# Mutating a minibinder against bacterial MutT

The starting design is a helical minibinder of 65 residues, and it has no reliably predicted way of sitting on its target, the bacterial protein MutT. All structures and binding outcomes described here come from computation, not measurement.

Target sequence: MTEVTKNPRVGVGVFVFKSGKFLMGKRLGSHGEGSWSVPGGHLEFSESFADTAKREVLEETGLKIKNIRFGAVTNDYFKDENKHYVTVWMVSDYESGEATILEPDKYVEQDWFDFNNLPAPLFLPWEQLLKSEFINNIRKQN

Starting design: NSQGEFTEGDEIMIRRLLAEAEREFGKELSPSFRKIVLEVLRILRKEGLSKSQLRSVARQLVEQQ

Backbone model:
Amino acid sequence: MTEVTKNPRVGVGVFVFKSGKFLMGKRLGSHGEGSWSVPGGHLEFSESFADTAKREVLEETGLKIKNIRFGAVTNDYFKDENKHYVTVWMVSDYESGEATILEPDKYVEQDWFDFNNLPAPLFLPWEQLLKSEFINNIRKQN
Amino acid sequence: NSQGEFTEGDEIMIRRLLAEAEREFGKELSPSFRKIVLEVLRILRKEGLSKSQLRSVARQLVEQQ
């Protein structure tokens, strides 16, 4: 007996830029535990990707963001877990608030980084993201 | 269209962009992945991405397959 359908899932990752750095957290309690990525989560019913970005950043960090725009998309296959995600990467700017770990069951550490000083290890989708034109595009925007 | 309203013309355009990307790279997406890519492109169009930006996304997703 073979599982007939496994559908890719859609996730959103959100760069929140403040003073040339962006916020990252160390993941806990899910796939990629112990690795670092930006705030994010799943697209919910009736949301745009910008809606998801705004909601997830607020829920996870307490920050309000502005100037939310498309950054990149990556196609991420987790071979060991047999999971497949399409990741939509959104870019935004800090608007207000103080970054706080509001979901400590999902994140254990949080800090501001730049592309010259990324934490390690990075969440698997970052492998494809760093190979894309994203780096060039985002540097031109910021 | 530019105000976030999604039209039948947008659907036609998106499907053509994906088909063009498949031909360019000599690849065909599985039915299940095609559904996801189409939904991503539809949402991005509603958020205001231009035809050229949508073409770039379609090309990246097909190439990375």

Mutations always refer to the binder, and each round starts from the best design so far.

## Round 1: F33N/E47T

Binder Phe33 and Glu47, both in helix 2 and without known target partners, become the smaller, polar Asn and Thr. The predicted effect of F33N/E47T on binding is detrimental. The placement stays uncertain, so contacts cannot explain the loss, and both mutations are dropped.

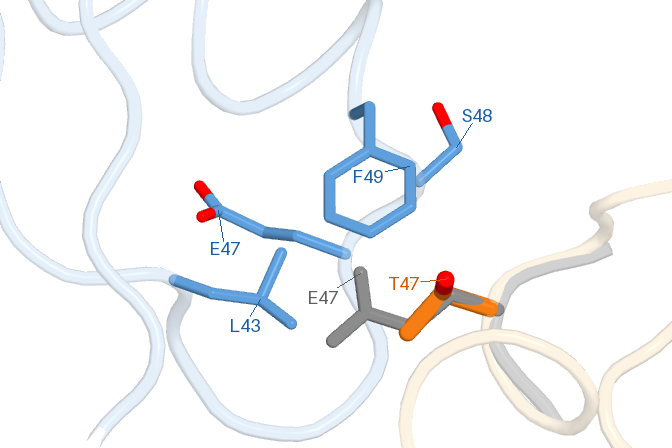
E47T near target Leu43, Glu47, Ser48 and Phe49, with the old binder laid onto the new pose, the old side chain gray, the new one orange and target residues blue. The close-ups each come from a single predicted structure, whose polar contacts are dashed; the discussion ignores those that don't recur across predictions.

## Round 2: I43V

Binder Ile43 in helix 2 becomes Val, one carbon smaller but still branched and hydrophobic. In the model, the I43V variant looks like neither a better nor a worse binder than the starting design. It finds no definite position either and is not kept.

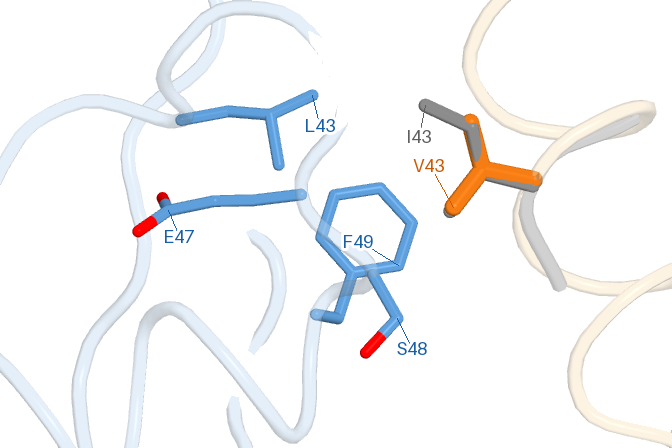
I43V with target Leu43, Glu47, Ser48 and Phe49.

## Round 3: E47P/L49I

Binder Glu47 becomes the rigid Pro, and Leu49 in the following loop becomes its isomer Ile. The computed outcome of E47P/L49I for engagement of the target is no change. No clear interface emerges, and the starting design stays.

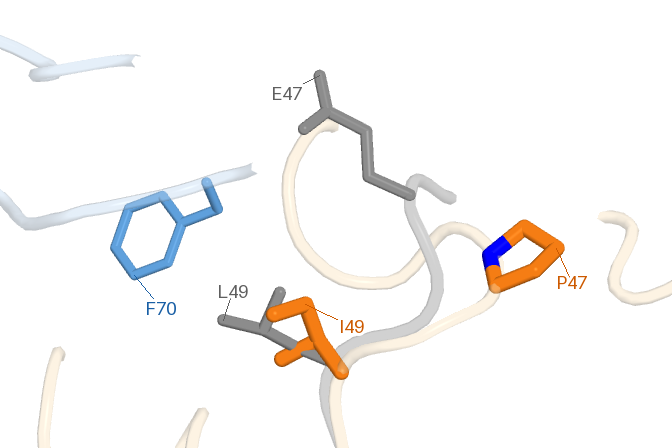
E47P/L49I with target Phe70, the old binder superimposed on the new pose.

## Round 4: Q65L

The binder's last residue, polar Gln65, becomes hydrophobic Leu. Q65L versus the best design so far: predicted to be equivalent. The binding mode remains unresolved, and the mutation is set aside.

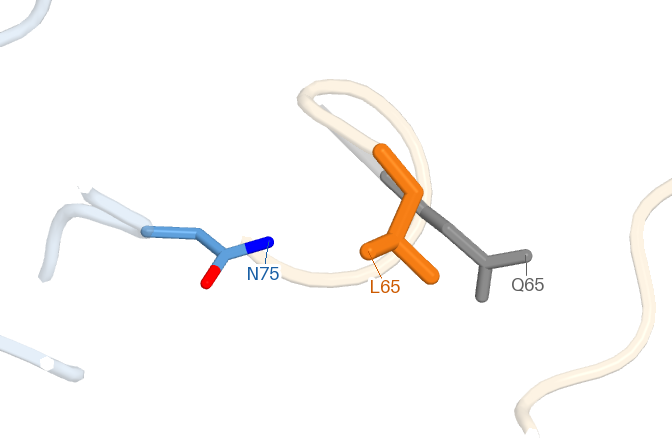
Q65L with target Asn75.

## Round 5: F33Y/L61H

Binder Phe33 gains a hydroxyl as Tyr, while Leu61 in helix 3 becomes the more polar His. F33Y/L61H leaves the binder's modelled hold on the target looser than that of the starting design. There are no dependable contacts to show which mutation is responsible, and the pair is discarded.

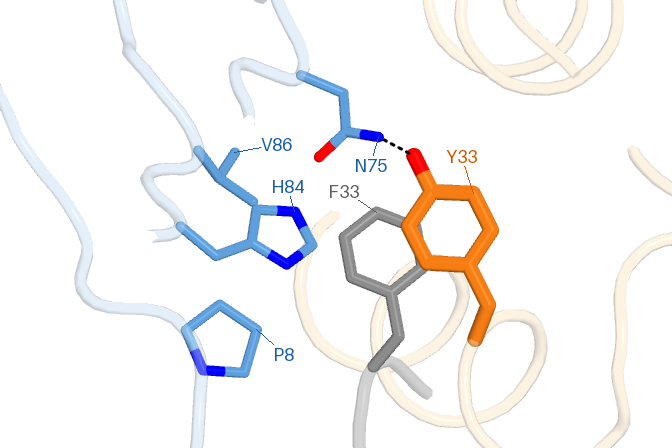
F33Y with target Pro8, Asn75, His84 and Val86.

## Round 6: E47L

Binder Glu47 trades its negative charge for the hydrocarbon side chain of Leu. E47L is expected to leave the strength of the complex unchanged. The binder still has no settled site, and Glu47 stays.

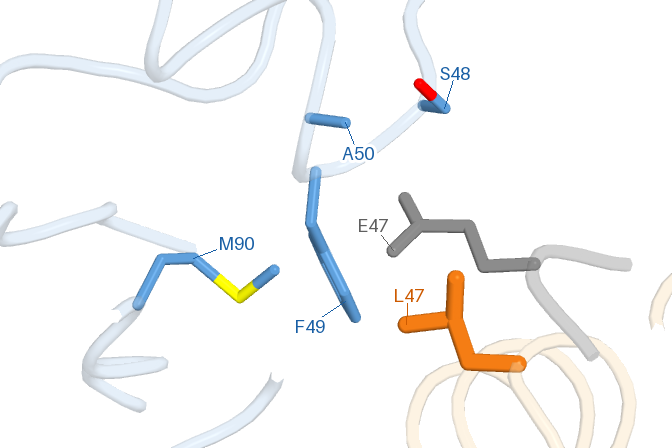
E47L with target Ser48, Phe49, Ala50 and Met90.

## Round 7: V40W

Binder Val40, a small residue midway along helix 2, becomes the much larger Trp. The computed effect of V40W on binding is detrimental. The indole ring may be too bulky here, though without a trustworthy pose this is a guess. Val40 is retained.

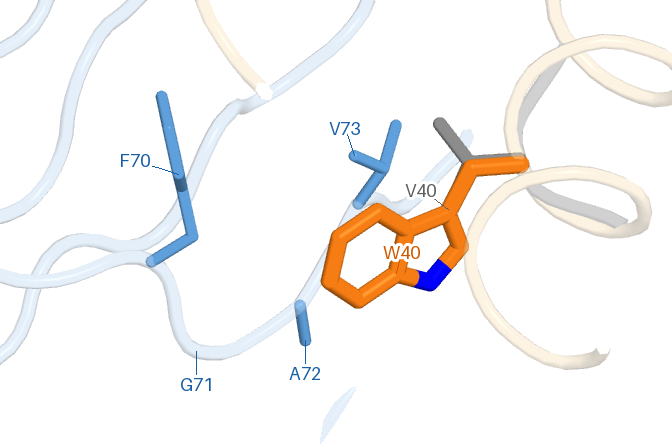
V40W with target Phe70, Gly71, Ala72 and Val73, the old binder overlaid on the new pose.

## Round 8: V40R/L44F/Q64L

In binder helix 2, Val40 becomes the long, charged Arg and Leu44 the aromatic Phe, while Gln64 in helix 3 becomes Leu. In the prediction, this variant looks like a worse binder than the best design so far. Bulk at position 40 could again contribute, but the mutations cannot be separated and the placement is doubtful. None is kept.

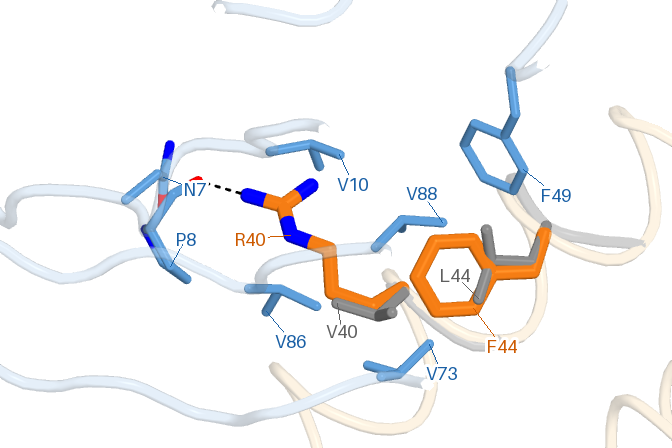
V40R/L44F with target Asn7, Pro8, Val10, Phe49, Val73, Val86 and Val88, the old binder laid onto the new pose.

## Round 9: V40F/L44I/E47Q

Along one face of binder helix 2, Val40 becomes Phe, Leu44 becomes Ile and Glu47 becomes the neutral Gln. The predicted outcome for engagement of the target is a loss, so the starting design stands. No reliable contacts account for it, although every variant with a large residue at position 40 has fared worse, which suggests limited room.

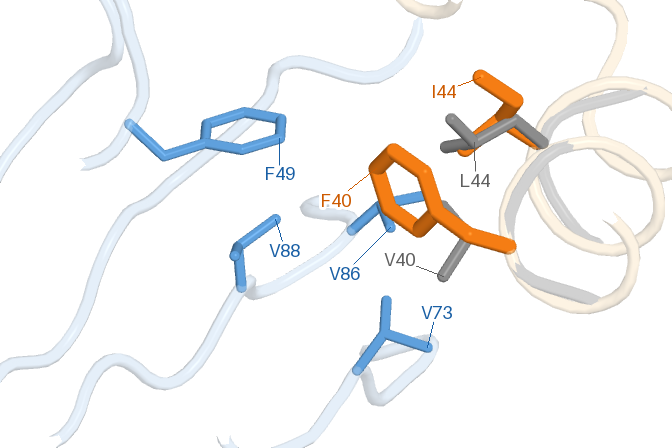
V40F/L44I with target Phe49, Val73, Val86 and Val88, the old binder superimposed on the new pose.

## Round 10: S32G/F33Y/K46Q

Binder Ser32, Phe33 and Lys46, all in helix 2 and without established contacts, become Gly, Tyr and Gln. S32G/F33Y/K46Q versus the best design so far: stronger predicted binding. All three mutations are carried forward.

The binder now takes a defined position. Its Tyr33 hydrogen bonds to target Asn75 and rests against the strand residues Asn75, His84 and Val86. Binder Gly32 only grazes target Asn7 and Pro8, and Gln46 makes no lasting contact. Tyrosine plausibly suits this partly polar patch by offering both a ring and a hydroxyl. However, F33Y was also in the losing pair of round 5, so the accompanying mutations seem to matter, and this round cannot credit Tyr33 alone.

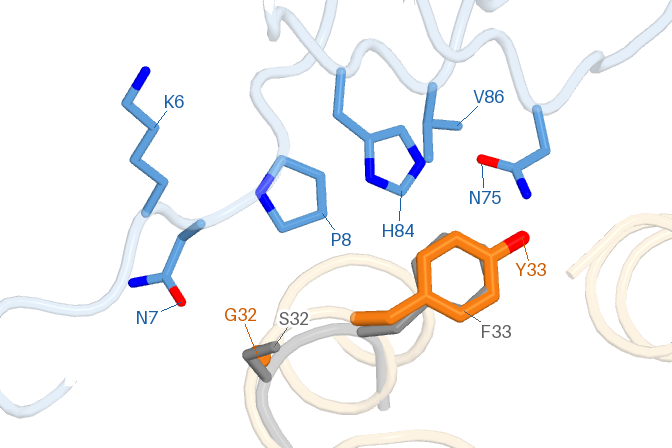
S32G/F33Y with target Lys6, Asn7, Pro8, Asn75, His84 and Val86.

## Round 11: Y33I/V40I/Q65Y

Binder Tyr33, hydrogen bonded to target Asn75, becomes Ile, as does Val40, which lies against target Val10 and Phe49. Binder Gln65, which only brushes Asn75, becomes Tyr. These mutations leave the predicted hold on the target far looser than in the round 10 design. The defined pose disappears, perhaps through loss of the tyrosine or crowding at position 40, and the variant is dropped.

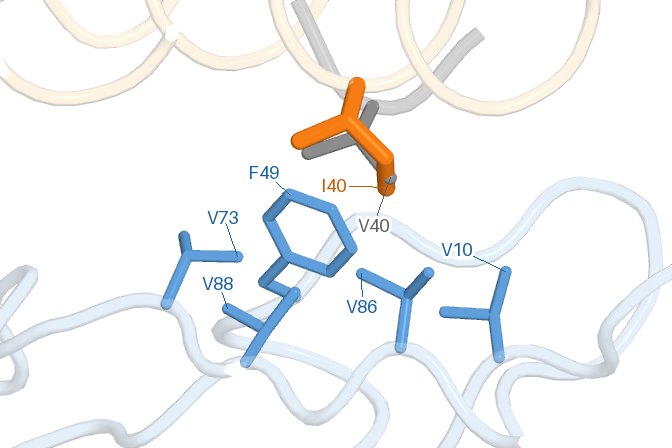
V40I with target Val10, Phe49, Val73, Val86 and Val88.

## Round 12: Y33F/L44V

Binder Tyr33, on target Asn75, His84 and Val86, becomes Phe. Binder Leu44, which contacts target Phe49 and Phe70, becomes Val. Y33F/L44V is expected to weaken the complex greatly. The binder can no longer be placed with confidence. Phe lacks the hydrogen-bonding hydroxyl, and Val may be too short to reach the target's aromatic rings. Neither is kept.

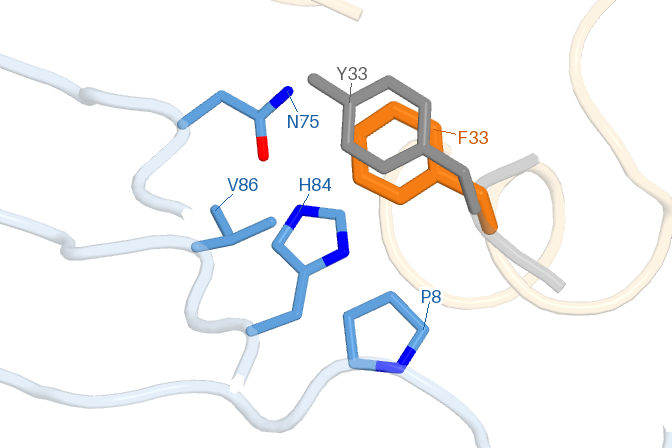
The Y33F mutation of Y33F/L44V with target Pro8, Asn75, His84 and Val86.

## Round 13: Y33F

Binder Tyr33, the hydrogen-bond partner of target Asn75, now becomes Phe on its own. The predicted effect of Y33F on binding is detrimental, and Tyr33 stays.

The ring still lies against target Asn75, His84 and Val86 and also meets Pro8, but its hydrogen bond is gone. So are those from binder Glu47 to the backbone of target Ala50 and from the binder's Gln64 backbone to Asn75. The hydroxyl therefore appears to help seat the wider interface. The larger loss in round 12 suggests that L44V carries a cost of its own.

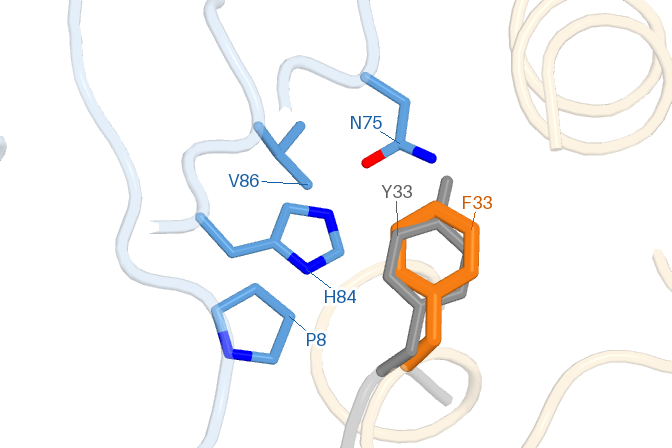
Y33F alone with target Pro8, Asn75, His84 and Val86.

## Round 14: E47R/L49Q

Binder Glu47, which sits against target Ser48 and Phe49 and hydrogen bonds to the backbone of Phe49 and Ala50, becomes Arg. Binder Leu49, resting on target Phe70, becomes Gln. In the model, E47R/L49Q looks like a far worse binder than the best design so far, and it is discarded.

No dependable pose remains. Target Phe49 and Ala50 begin a helix, where exposed backbone NH groups would be expected to favor a carboxylate over a positive charge. Gln is probably also a poorer partner than Leu for Phe70, but the two effects are not separated.

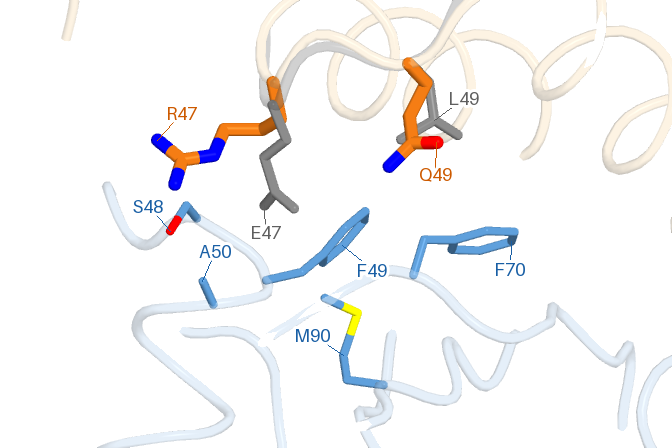
E47R/L49Q with target Ser48, Phe49, Ala50, Phe70 and Met90.

## Round 15: Y33D/L61K

Binder Tyr33, on the patch around target Asn75, becomes Asp, and Leu61, which touches target Val73, becomes Lys. The computed outcome for engagement of the target is a large loss. The binder's position becomes uncertain, possibly because both mutations put charges where a ring or hydrocarbon was packed, and charges are costly to remove from water. The round 10 design stands.

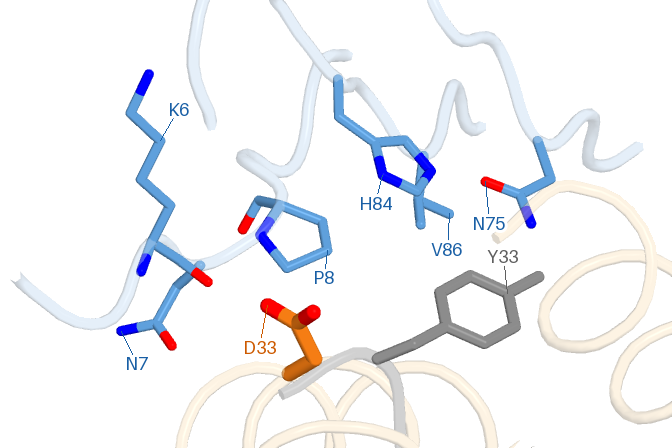
Y33D with target Lys6, Asn7, Pro8, Asn75, His84 and Val86.

## Round 16: I36T

Binder Ile36 in helix 2, lying against target Pro8 and Val86, becomes the smaller, polar Thr. I36T versus the best design so far: much stronger predicted binding. The mutation is carried forward.

Thr36 keeps both contacts and adds a hydrogen bond to the backbone of target Pro8, while binder Val40 now also reaches target Val88. Thr is branched like Ile, so it probably preserves the packing while its hydroxyl satisfies a backbone carbonyl. Its smaller size may also let the helix settle closer.

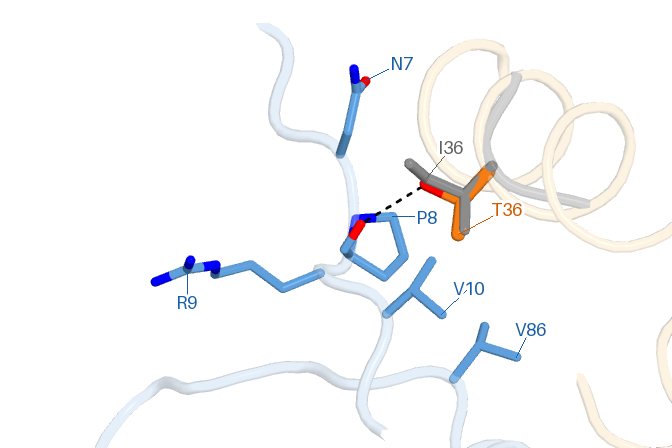
I36T with target Asn7, Pro8, Arg9, Val10 and Val86.

## Round 17: Q3M/S52A

Binder Gln3 in the N-terminal loop becomes Met, and Ser52 in helix 3 becomes Ala. Neither old residue touches the target consistently. Q3M/S52A leaves the modelled hold on the target tighter than in the round 16 design, and both are kept.

Met3 now leans on target Ser48, while Ala52 has no persistent contact. The gain could come from the added packing, from alanine's preference for helices, or from both.

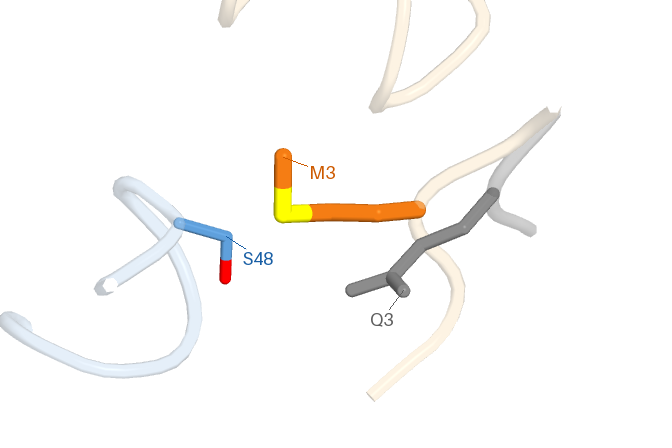
Q3M with target Ser48.

## The Q3M/S32G/F33Y/I36T/K46Q/S52A design

The round 17 design is the best overall, with a confidently modelled interface and far better predicted binding than the start.

Final sequence: NSMGEFTEGDEIMIRRLLAEAEREFGKELSPGYRKTVLEVLRILRQEGLSKAQLRSVARQLVEQQ

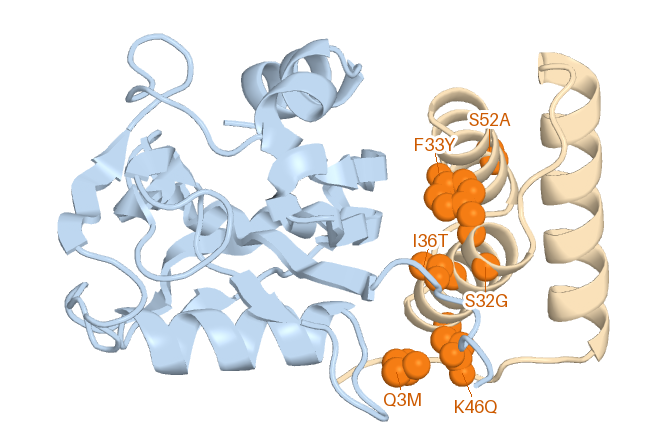
The whole final complex, with the target pale blue, the binder pale orange and the side chains that differ from the start as orange spheres.

## What this target wants from a binder

The predictions favor a hydrophobic center with hydrogen bonds around it. In the center, binder Val40 meets target Val10, Phe49 and Val88, binder Ile43 meets Ser48 and Phe49, and binder Leu44 meets Phe49 and Phe70. Binder Leu49, Val57 and Leu61 extend this aliphatic surface over target Phe70, Val73 and Val86.

Among the polar positions, single mutations support Thr36, which bonds to the backbone of target Pro8, and Tyr over Phe at position 33. In the final model, Tyr33 lies against target Asn75 and Val86 without its earlier hydrogen bond, so that bond may not be its whole advantage. Binder Glu47 bonds to target Ser48 and the backbone of Phe49 and Ala50, which suggests keeping an acceptor there, although replacing it with Leu made no difference before the binder had a defined pose. Binder Gln64 adds hydrogen bonding to target Asn75 and touches Gln128, and binder Met3 rests on Ser48.

The predictions argue against bulk at binder position 40 and against replacing Tyr33. Less firmly, because these mutations came in combinations, they also disfavor a shorter side chain at 44, a positive charge at 47, and polar or charged residues at 49 and 61.